# Antibody Fv designs against a Gfo/Idh/MocA family protein from Tetragenococcus koreensis

Target sequence: MRNYQWGIIGTGDIAHQFVSQFKNNQSSISGVAARNFEKTKAFAQEYSIPSAYETVEELLDNPEIDMVYVAVPNNIHHYYITKSLQKGKHVLCGMCQIF

Starting Fv, numbered sequentially along each chain: VH: EVQLQESGPSLVKPSQTLSLTCSVTGDSITSDYSSWIRKFPGNKLEYMGYIDDDGDTYYHPSLKSRISITRDTSKNQYYLQLNSVTTEDTATYYCARASLKYWGQGTSVTVSS VL: DIVLTQSPATLSVTPGDSVSLSCRASQSVIRNLHWYQQKSHESPRLLIKYADQLASGIPSRFSGSGSGTDFTLSINSVETEDFGMYFCQQSFELPKTFGGGTKLEIK

The two are predicted to dock like this:
Amino acid sequence: MRNYQWGIIGTGDIAHQFVSQFKNNQSSISGVAARNFEKTKAFAQEYSIPSAYETVEELLDNPEIDMVYVAVPNNIHHYYITKSLQKGKHVLCGMCQIF
Amino acid sequence: EVQLQESGPSLVKPSQTLSLTCSVTGDSITSDYSSWIRKFPGNKLEYMGYIDDDGDTYYHPSLKSRISITRDTSKNQYYLQLNSVTTEDTATYYCARASLKYWGQGTSVTVSS
Amino acid sequence: DIVLTQSPATLSVTPGDSVSLSCRASQSVIRNLHWYQQKSHESPRLLIKYADQLASGIPSRFSGSGSGTDFTLSINSVETEDFGMYFCQQSFELPKTFGGGTKLEIK
């Protein structure tokens, strides 16, 4: 039985909040990407995420990732949502969920 | 079809500066990281450094005192400058982009008197 | 620097054989391990990224596995165009580092 795989885009407070509260027996968080790779790496290590992608584009290129949580600042949300949809991912927007 | 092409001299004298150009087509150099890698005789590959999409750089610690990576966004080119070369800098030099997905053909550089 | 140790140094096979190439990292790189092919007088060609993701345009006879410190590149039914050098590369820590290579040659 296939687990749905999540990718996290962004490593700020909203990303920490989502990942730290993540509980789903049919889903896993398999990757994270952000603009700053050192922060991406630290985030992956903190939450035991298997893959730290060097770029968001590398995360989106992985066909094994089904869903993405977009947790970047509001001024670049649209760009990453659009890119994720173009790659066939289901998208959940962190900023939309806070408001 | 992102394409990369290295250009520059094939022979440089010791103590001189090696200068190479990477010409990029099919993508803007401001859309991703731009890197330089070299391959020594004996098939040893060394990652030299990058310039990112904001123009910030990273250099291998062993090269930091003599390396410079720069770019010209209007020409869609980025450059390697390696100062004070010795015969140990003899290698094939590659430019590469997008997490080392796209590579140029490589340019062979010999440092010799 | 993270050292990547590839084995064997040379692998001699007949077309149609299946082979496995090893890459061992001196410390965990999680899944940030990539595989390249390089033939004589050519540039490196990305085969596998992030341990097991097949790169675009690469035949399905190539596959990768592993995480942490132990990684494997597998070629199912080697073809004549597959002979050449194979390098692993880690992107977990700067500087990025490469393995010493495995030469795949015709027996």

All structures and binding changes described here came from computation, and none was checked by experiment.

## Design 1: heavy-chain A98N + light-chain K49R

The pair was predicted to be tolerated, with no net gain, so the starting Fv remained the baseline. Light-chain framework Lys49 had formed salt bridges with target Glu58 and Asp61, whereas Arg49 only packed against Glu58. Heavy-chain residue 98 in CDR-H3 stayed peripheral. New hydrogen bonds from neighbouring residues to target Glu58 and Tyr53 may have offset the losses.

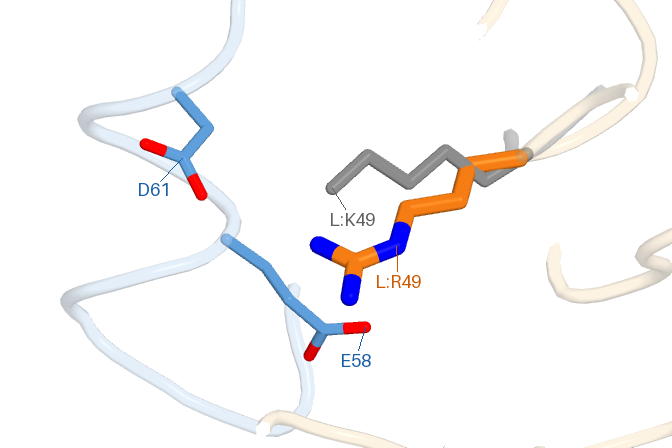
Light-chain K49R beside target Glu58 and Asp61, with the old side chain gray, the new one orange and target residues blue. Dashes in these pictures mark polar contacts in a single prediction; only those that persist from model to model count as bonds in the text.

## Design 2: heavy-chain D32G + light-chain Y50F

The modelled interface deteriorated sharply, and no reliable binding pose emerged. Heavy-chain Asp32 in CDR-H1 had made no lasting contact. Light-chain Tyr50 in CDR-L2, however, had packed against target Tyr53 and Glu58 and hydrogen-bonded to the Glu54 backbone. Phenylalanine keeps the ring but lacks the hydroxyl, the likelier cause, although glycine could also have loosened CDR-H1.

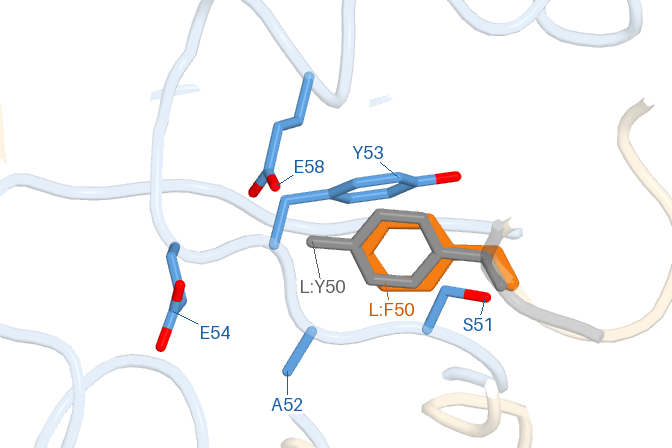
Light-chain Y50F near target Tyr53, Glu54 and Glu58.

## Design 3: heavy-chain D53W + S99K

The calculation strongly disfavored this design and could not place it with confidence. Tryptophan removed the charge with which heavy-chain Asp53 in CDR-H2 had paired with target Arg35. Heavy-chain Ser99 in CDR-H3 had hydrogen-bonded to target Glu54 and rested against Glu58. Lysine complements those acids in charge, but may have been too long.

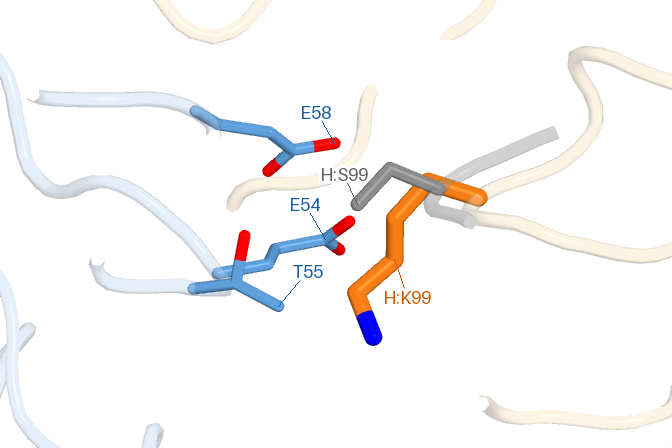
Heavy-chain S99K with target Glu54, Thr55 and Glu58.

## Design 4: heavy-chain S99A + light-chain I30L + K96T

These mutations were predicted to be severely damaging, leaving the binding mode uncertain. Target Glu54 stood to lose two partners: the heavy-chain Ser99 hydroxyl and the salt bridge from light-chain Lys96 in CDR-L3. That seemed a better explanation than the conservative change at light-chain Ile30, which had only grazed target Pro50 and Ala52.

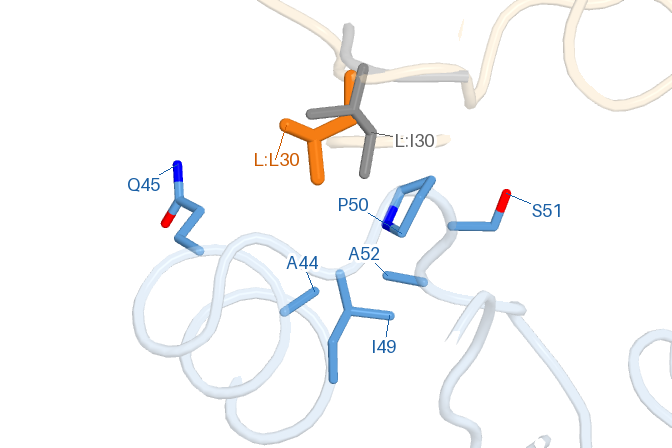
Light-chain I30L near target Pro50, Ser51 and Ala52.

## Design 5: heavy-chain S31N + D53S + D54E

The calculation favored this combination, which became the baseline. Heavy-chain Asp53 and Asp54 had both formed salt bridges with target Arg35, yet neither Ser53 nor Glu54 held a persistent contact in this model. Heavy-chain residue 31 had none before or after. The contacts did not explain the gain, but suggested that the paired aspartates were dispensable.

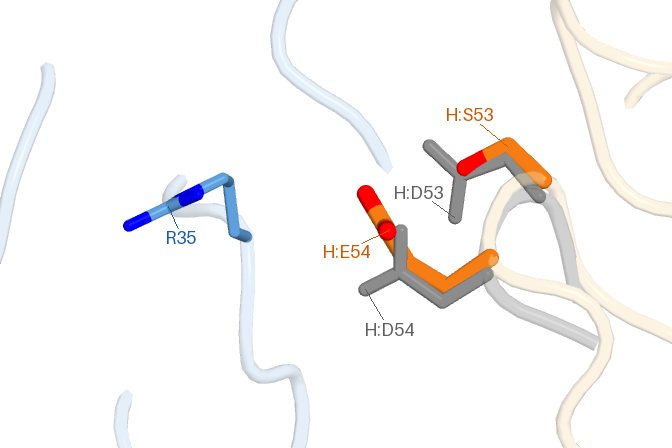
Heavy-chain D53S and D54E with target Arg35.

## Design 6: heavy-chain S99L + light-chain N32Y + F92W

A large deterioration was predicted, with no trustworthy pose. Light-chain Asn32 in CDR-L1 had hydrogen-bonded to the backbone of target Ala52, and light-chain Phe92 in CDR-L3 had held target Lys41 through packing and a backbone hydrogen bond. Leucine could not reproduce the heavy-chain Ser99 hydrogen bond. All three side chains grew, so crowding was plausible, but its source was unresolved.

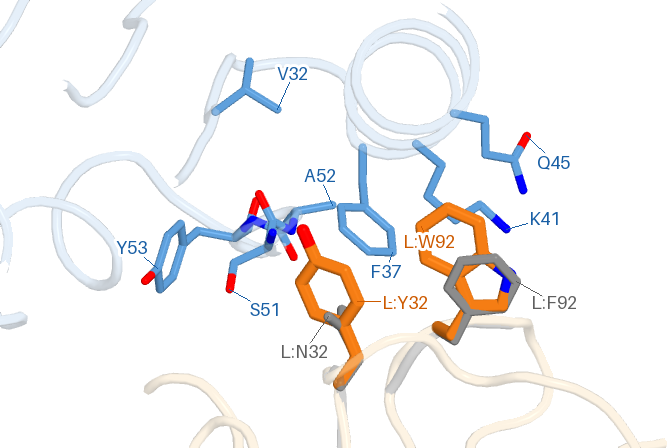
Light-chain N32Y and F92W laid onto the baseline pose, near target Lys41 and Ala52.

## Design 7: heavy-chain S99H + light-chain Q53H + S91Y

This set was heavily disfavored, and its predicted placement was unreliable. Rings replaced heavy-chain Ser99 and light-chain Ser91 (CDR-L3), two small residues against target Glu54, and perhaps overfilled that space. Histidine may also have broken the hydrogen bond from light-chain Gln53 in CDR-L2 to the backbone of target Asp61.

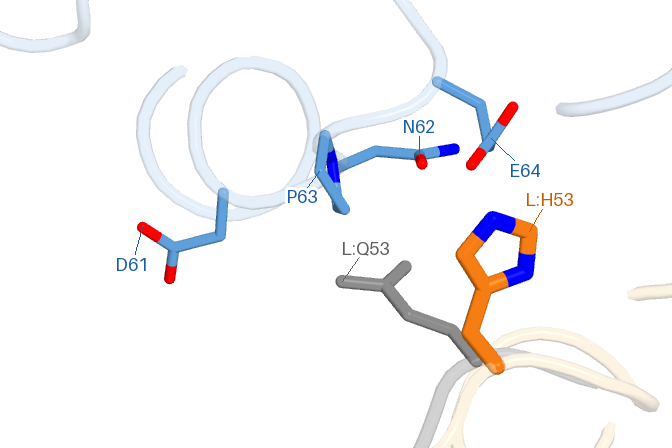
Light-chain Q53H laid onto the baseline pose, beside target Asp61, Asn62 and Pro63.

## Design 8: heavy-chain Y33E + light-chain N32D + S91G

The modelled interface deteriorated greatly, without settling into a credible pose. Heavy-chain Tyr33 in CDR-H1 had packed on target Thr55, and light-chain Ser91 on target Glu54. Aspartate lacks the amide donor that light-chain Asn32 could offer the target Ala52 backbone. Two added negative charges facing an acidic surface probably compounded the lost packing.

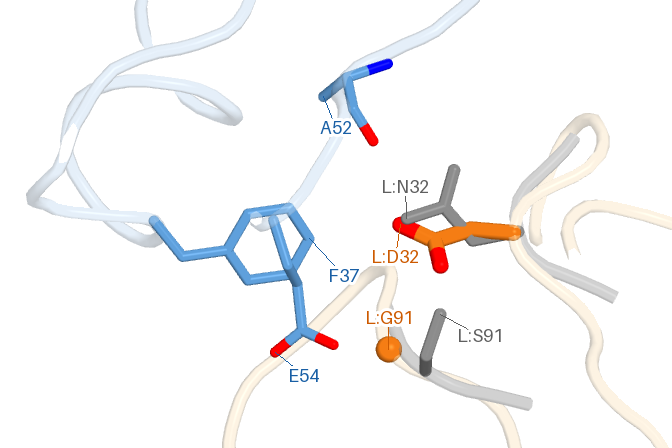
Light-chain N32D and S91G with target Phe37, Ala52 and Glu54.

## Design 9: heavy-chain S99P + light-chain K49R + F92Y

These mutations were predicted to be advantageous and were carried into the baseline. Heavy-chain Pro99 gave up serine's hydrogen bond but packed against target Glu54, Thr55 and Glu58, and its compact ring may have stiffened CDR-H3. Light-chain Arg49 retained both salt bridges this time, to target Glu58 and Asp61, and added packing on Glu58.

Light-chain Tyr92 kept the target Lys41 contacts and gained a hydrogen bond to Gln45. Nearby, light-chain Tyr50 acquired one to target Glu58, while light-chain Ser91 stopped packing on target Glu54. No single mutation could be credited.

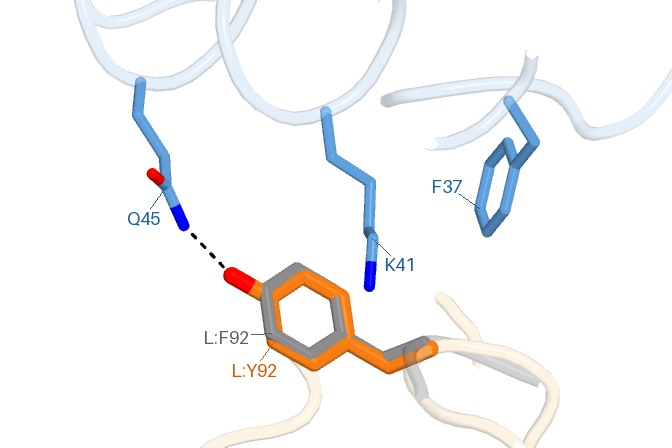
Light-chain F92Y with target Phe37, Lys41 and Gln45.

## Design 10: heavy-chain Y33A + light-chain R49H + Y50G

The calculation disfavored this design by a wide margin and found no dependable pose. Glycine removed the light-chain Tyr50 side chain from its site against target Tyr53, Glu54 and Glu58. Histidine, shorter and mostly neutral, was unlikely to sustain the light-chain Arg49 salt bridges, and alanine deleted the heavy-chain ring that had packed on target Thr55.

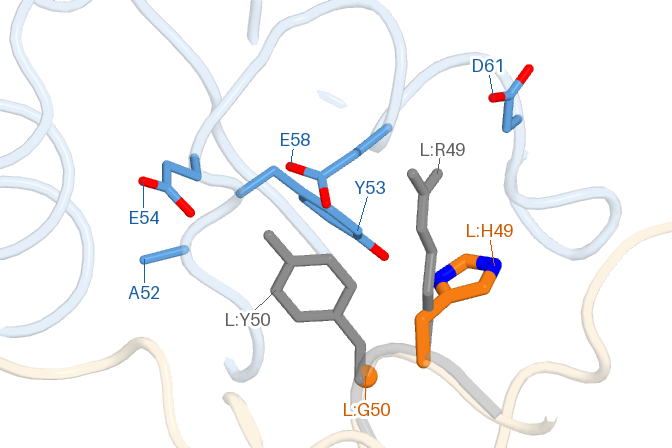
Light-chain R49H and Y50G laid onto the baseline pose, near target Tyr53, Glu58 and Asp61.

## Design 11: heavy-chain P99R + light-chain Y50N + Y92D

Severe damage was predicted, and the docking became uncertain. Small polar residues replaced the light-chain rings that had packed on target Tyr53 and Glu58 (position 50) and Lys41 (position 92). Heavy-chain Arg99 and light-chain Asp92 each faced opposite charges on the target, but this apparently could not compensate for the lost fit.

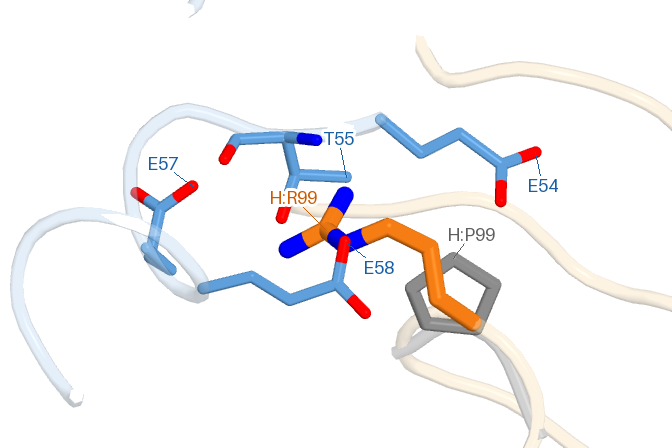
Heavy-chain P99R laid onto the baseline pose, with target Glu54, Thr55 and Glu58.

## Design 12: light-chain Q53I + Y92W

The modelled interface improved, and both mutations joined the baseline. Light-chain Gln53 had by then retained only packing on target Asn62, which nonpolar isoleucine also supplied. Light-chain Trp92 kept both contacts with target Lys41 but lost the Gln45 hydrogen bond, and light-chain Arg31 ceased packing on target Pro50.

No new contact explained the gain, though greater hydrophobic burial may have contributed. Since Trp92 fitted here, the other mutations in design 6 became the likelier cause of that result.

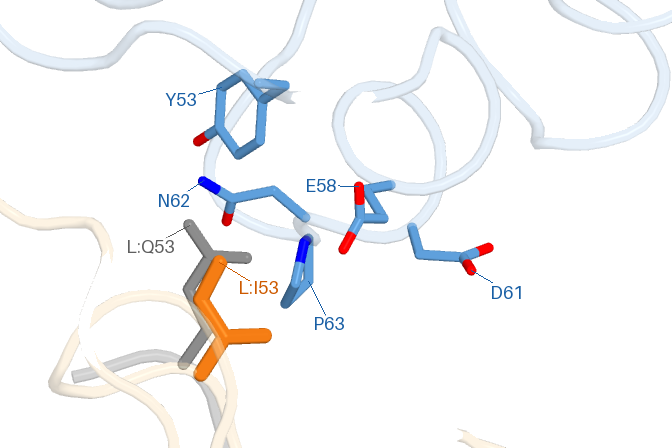
Light-chain Q53I near target Asp61, Asn62 and Pro63.

## Design 13: heavy-chain D32G + Y33H + E54D

The calculation was neutral toward these mutations, which were not retained. Heavy-chain Glu54 had formed a salt bridge with target Arg35 in the baseline, and the shorter aspartate did likewise. Heavy-chain His33 lost tyrosine's packing on target Thr55 and only brushed target Glu54. Heavy-chain Gly32 made no lasting contact, and its tolerance here pointed toward light-chain Y50F as the liability in design 2.

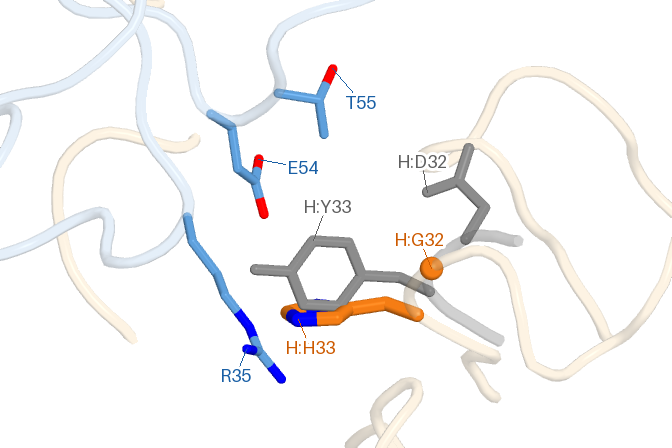
Heavy-chain D32G and Y33H with target Arg35, Glu54 and Thr55.

## Design 14: heavy-chain Y33D + light-chain R31V + Y50D

This combination was predicted to be highly damaging and yielded no convincing pose. Aspartates replaced tyrosines that had packed on target Thr55 (heavy-chain 33) and on target Tyr53 and Glu58 (light-chain 50), probably adding repulsion from the target's glutamates. Light-chain Arg31 in CDR-L1 had only skimmed target Pro50 and Ser51, but its removal made the Fv more negative still.

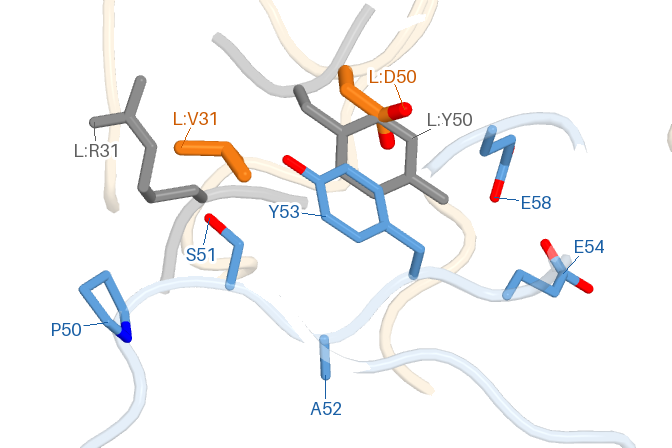
Light-chain R31V and Y50D near target Pro50, Tyr53 and Glu58.

## Design 15: heavy-chain P99L + light-chain R31N + S91W

The modelled interface deteriorated steeply, leaving the pose in doubt. Leucine removed the rigid heavy-chain Pro99 ring that had packed on target Thr55 and Glu58. Light-chain Ser91 had lain just at the edge of target Phe37 and Glu54, where tryptophan may not have fitted. Light-chain Arg31 had little direct contact to lose.

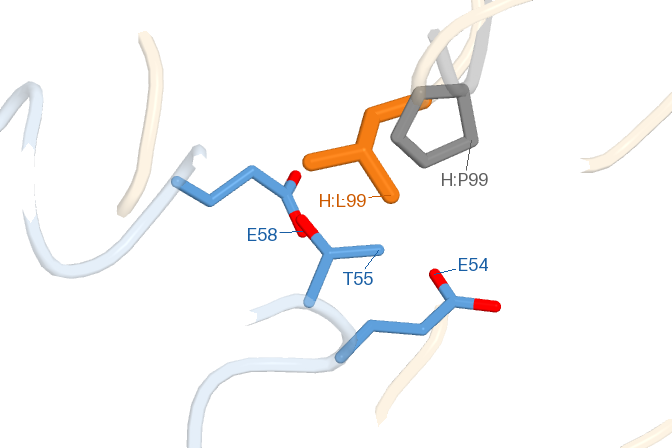
Heavy-chain P99L laid onto the baseline pose, with target Glu54, Thr55 and Glu58.

## Design 16: heavy-chain D32T + light-chain I53Y + S91F

The calculation strongly disfavored the set and gave no secure placement. Heavy-chain Asp32 had made only glancing contact with target Thr55, so the light-chain rings were more suspect. Tyr53 replaced the isoleucine against target Asn62, while Phe91 might have crowded target Phe37 and Glu54.

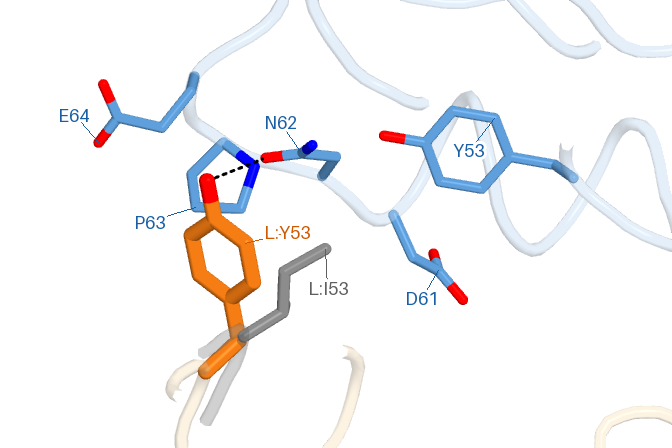
Light-chain I53Y near target Asp61, Asn62 and Pro63.

## Design 17: light-chain Y50K + I53R + S91A

These mutations were predicted to be very damaging, with no well-defined pose. Positive charges near target Glu58 and Asp61 apparently could not replace the packing and hydrogen bonds of light-chain Tyr50 or the contact of light-chain Ile53 with target Asn62. Light-chain Ala91 added no bulk, so any cost there might instead have reflected the missing hydroxyl.

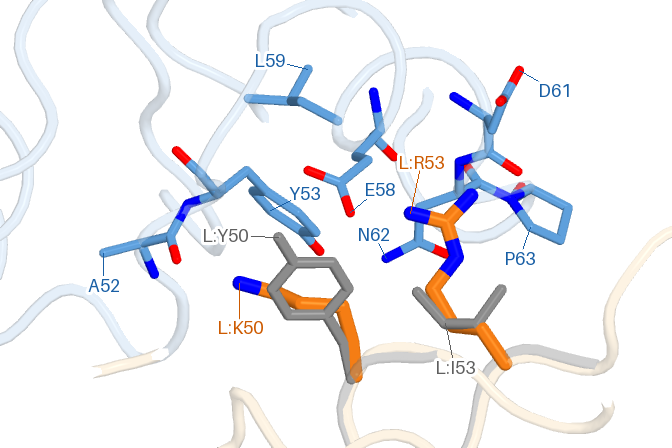
Light-chain Y50K and I53R laid onto the baseline pose, near target Tyr53, Glu58 and Asn62.

## Final design and the target's preferences

Design 12 was the best overall, with a confidently modelled interface and predicted binding far better than the start. It carried heavy-chain S31N + D53S + D54E + S99P and light-chain K49R + Q53I + F92W.

Final sequence: VH: EVQLQESGPSLVKPSQTLSLTCSVTGDSITNDYSSWIRKFPGNKLEYMGYIDSEGDTYYHPSLKSRISITRDTSKNQYYLQLNSVTTEDTATYYCARAPLKYWGQGTSVTVSS VL: DIVLTQSPATLSVTPGDSVSLSCRASQSVIRNLHWYQQKSHESPRLLIRYADILASGIPSRFSGSGSGTDFTLSINSVETEDFGMYFCQQSWELPKTFGGGTKLEIK

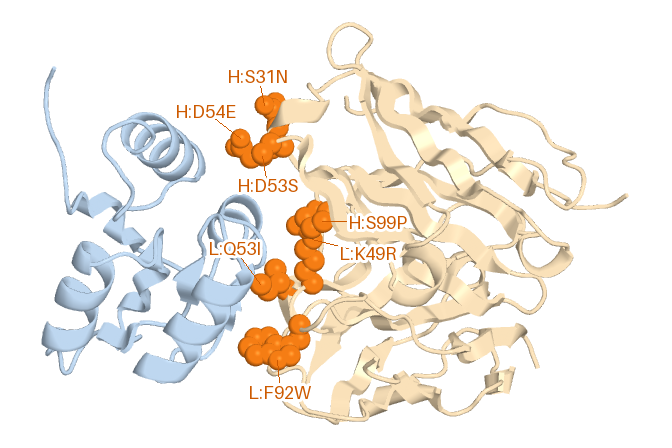
The final complex, with the target pale blue, the binder pale orange and side chains differing from the start as orange spheres.

The predictions favored an interface centred on target Tyr53, Glu54 and Glu58. Light-chain Tyr50 offered these both a ring and hydrogen bonding, while light-chain Arg49 and Lys96 supplied positive charge to target Glu58 and Glu54, respectively. Heavy-chain position 99 suited compact proline or hydrogen-bonding serine.

Around this core, the models favored an aromatic at light-chain 92 against target Lys41, light-chain Asn32 at the target Ala52 backbone, and light-chain Ile53 against target Asn62. The heavy chain was more flexible, accepting tyrosine or histidine at 33 and either acid at 54 opposite target Arg35.

The predictions argued against replacing light-chain Tyr50 or Ser91, placing long or bulky side chains at heavy-chain 99, adding acids near the target's glutamates, and trading packing for charge alone. Because mutations were always made in combination, each of these preferences remained an inference.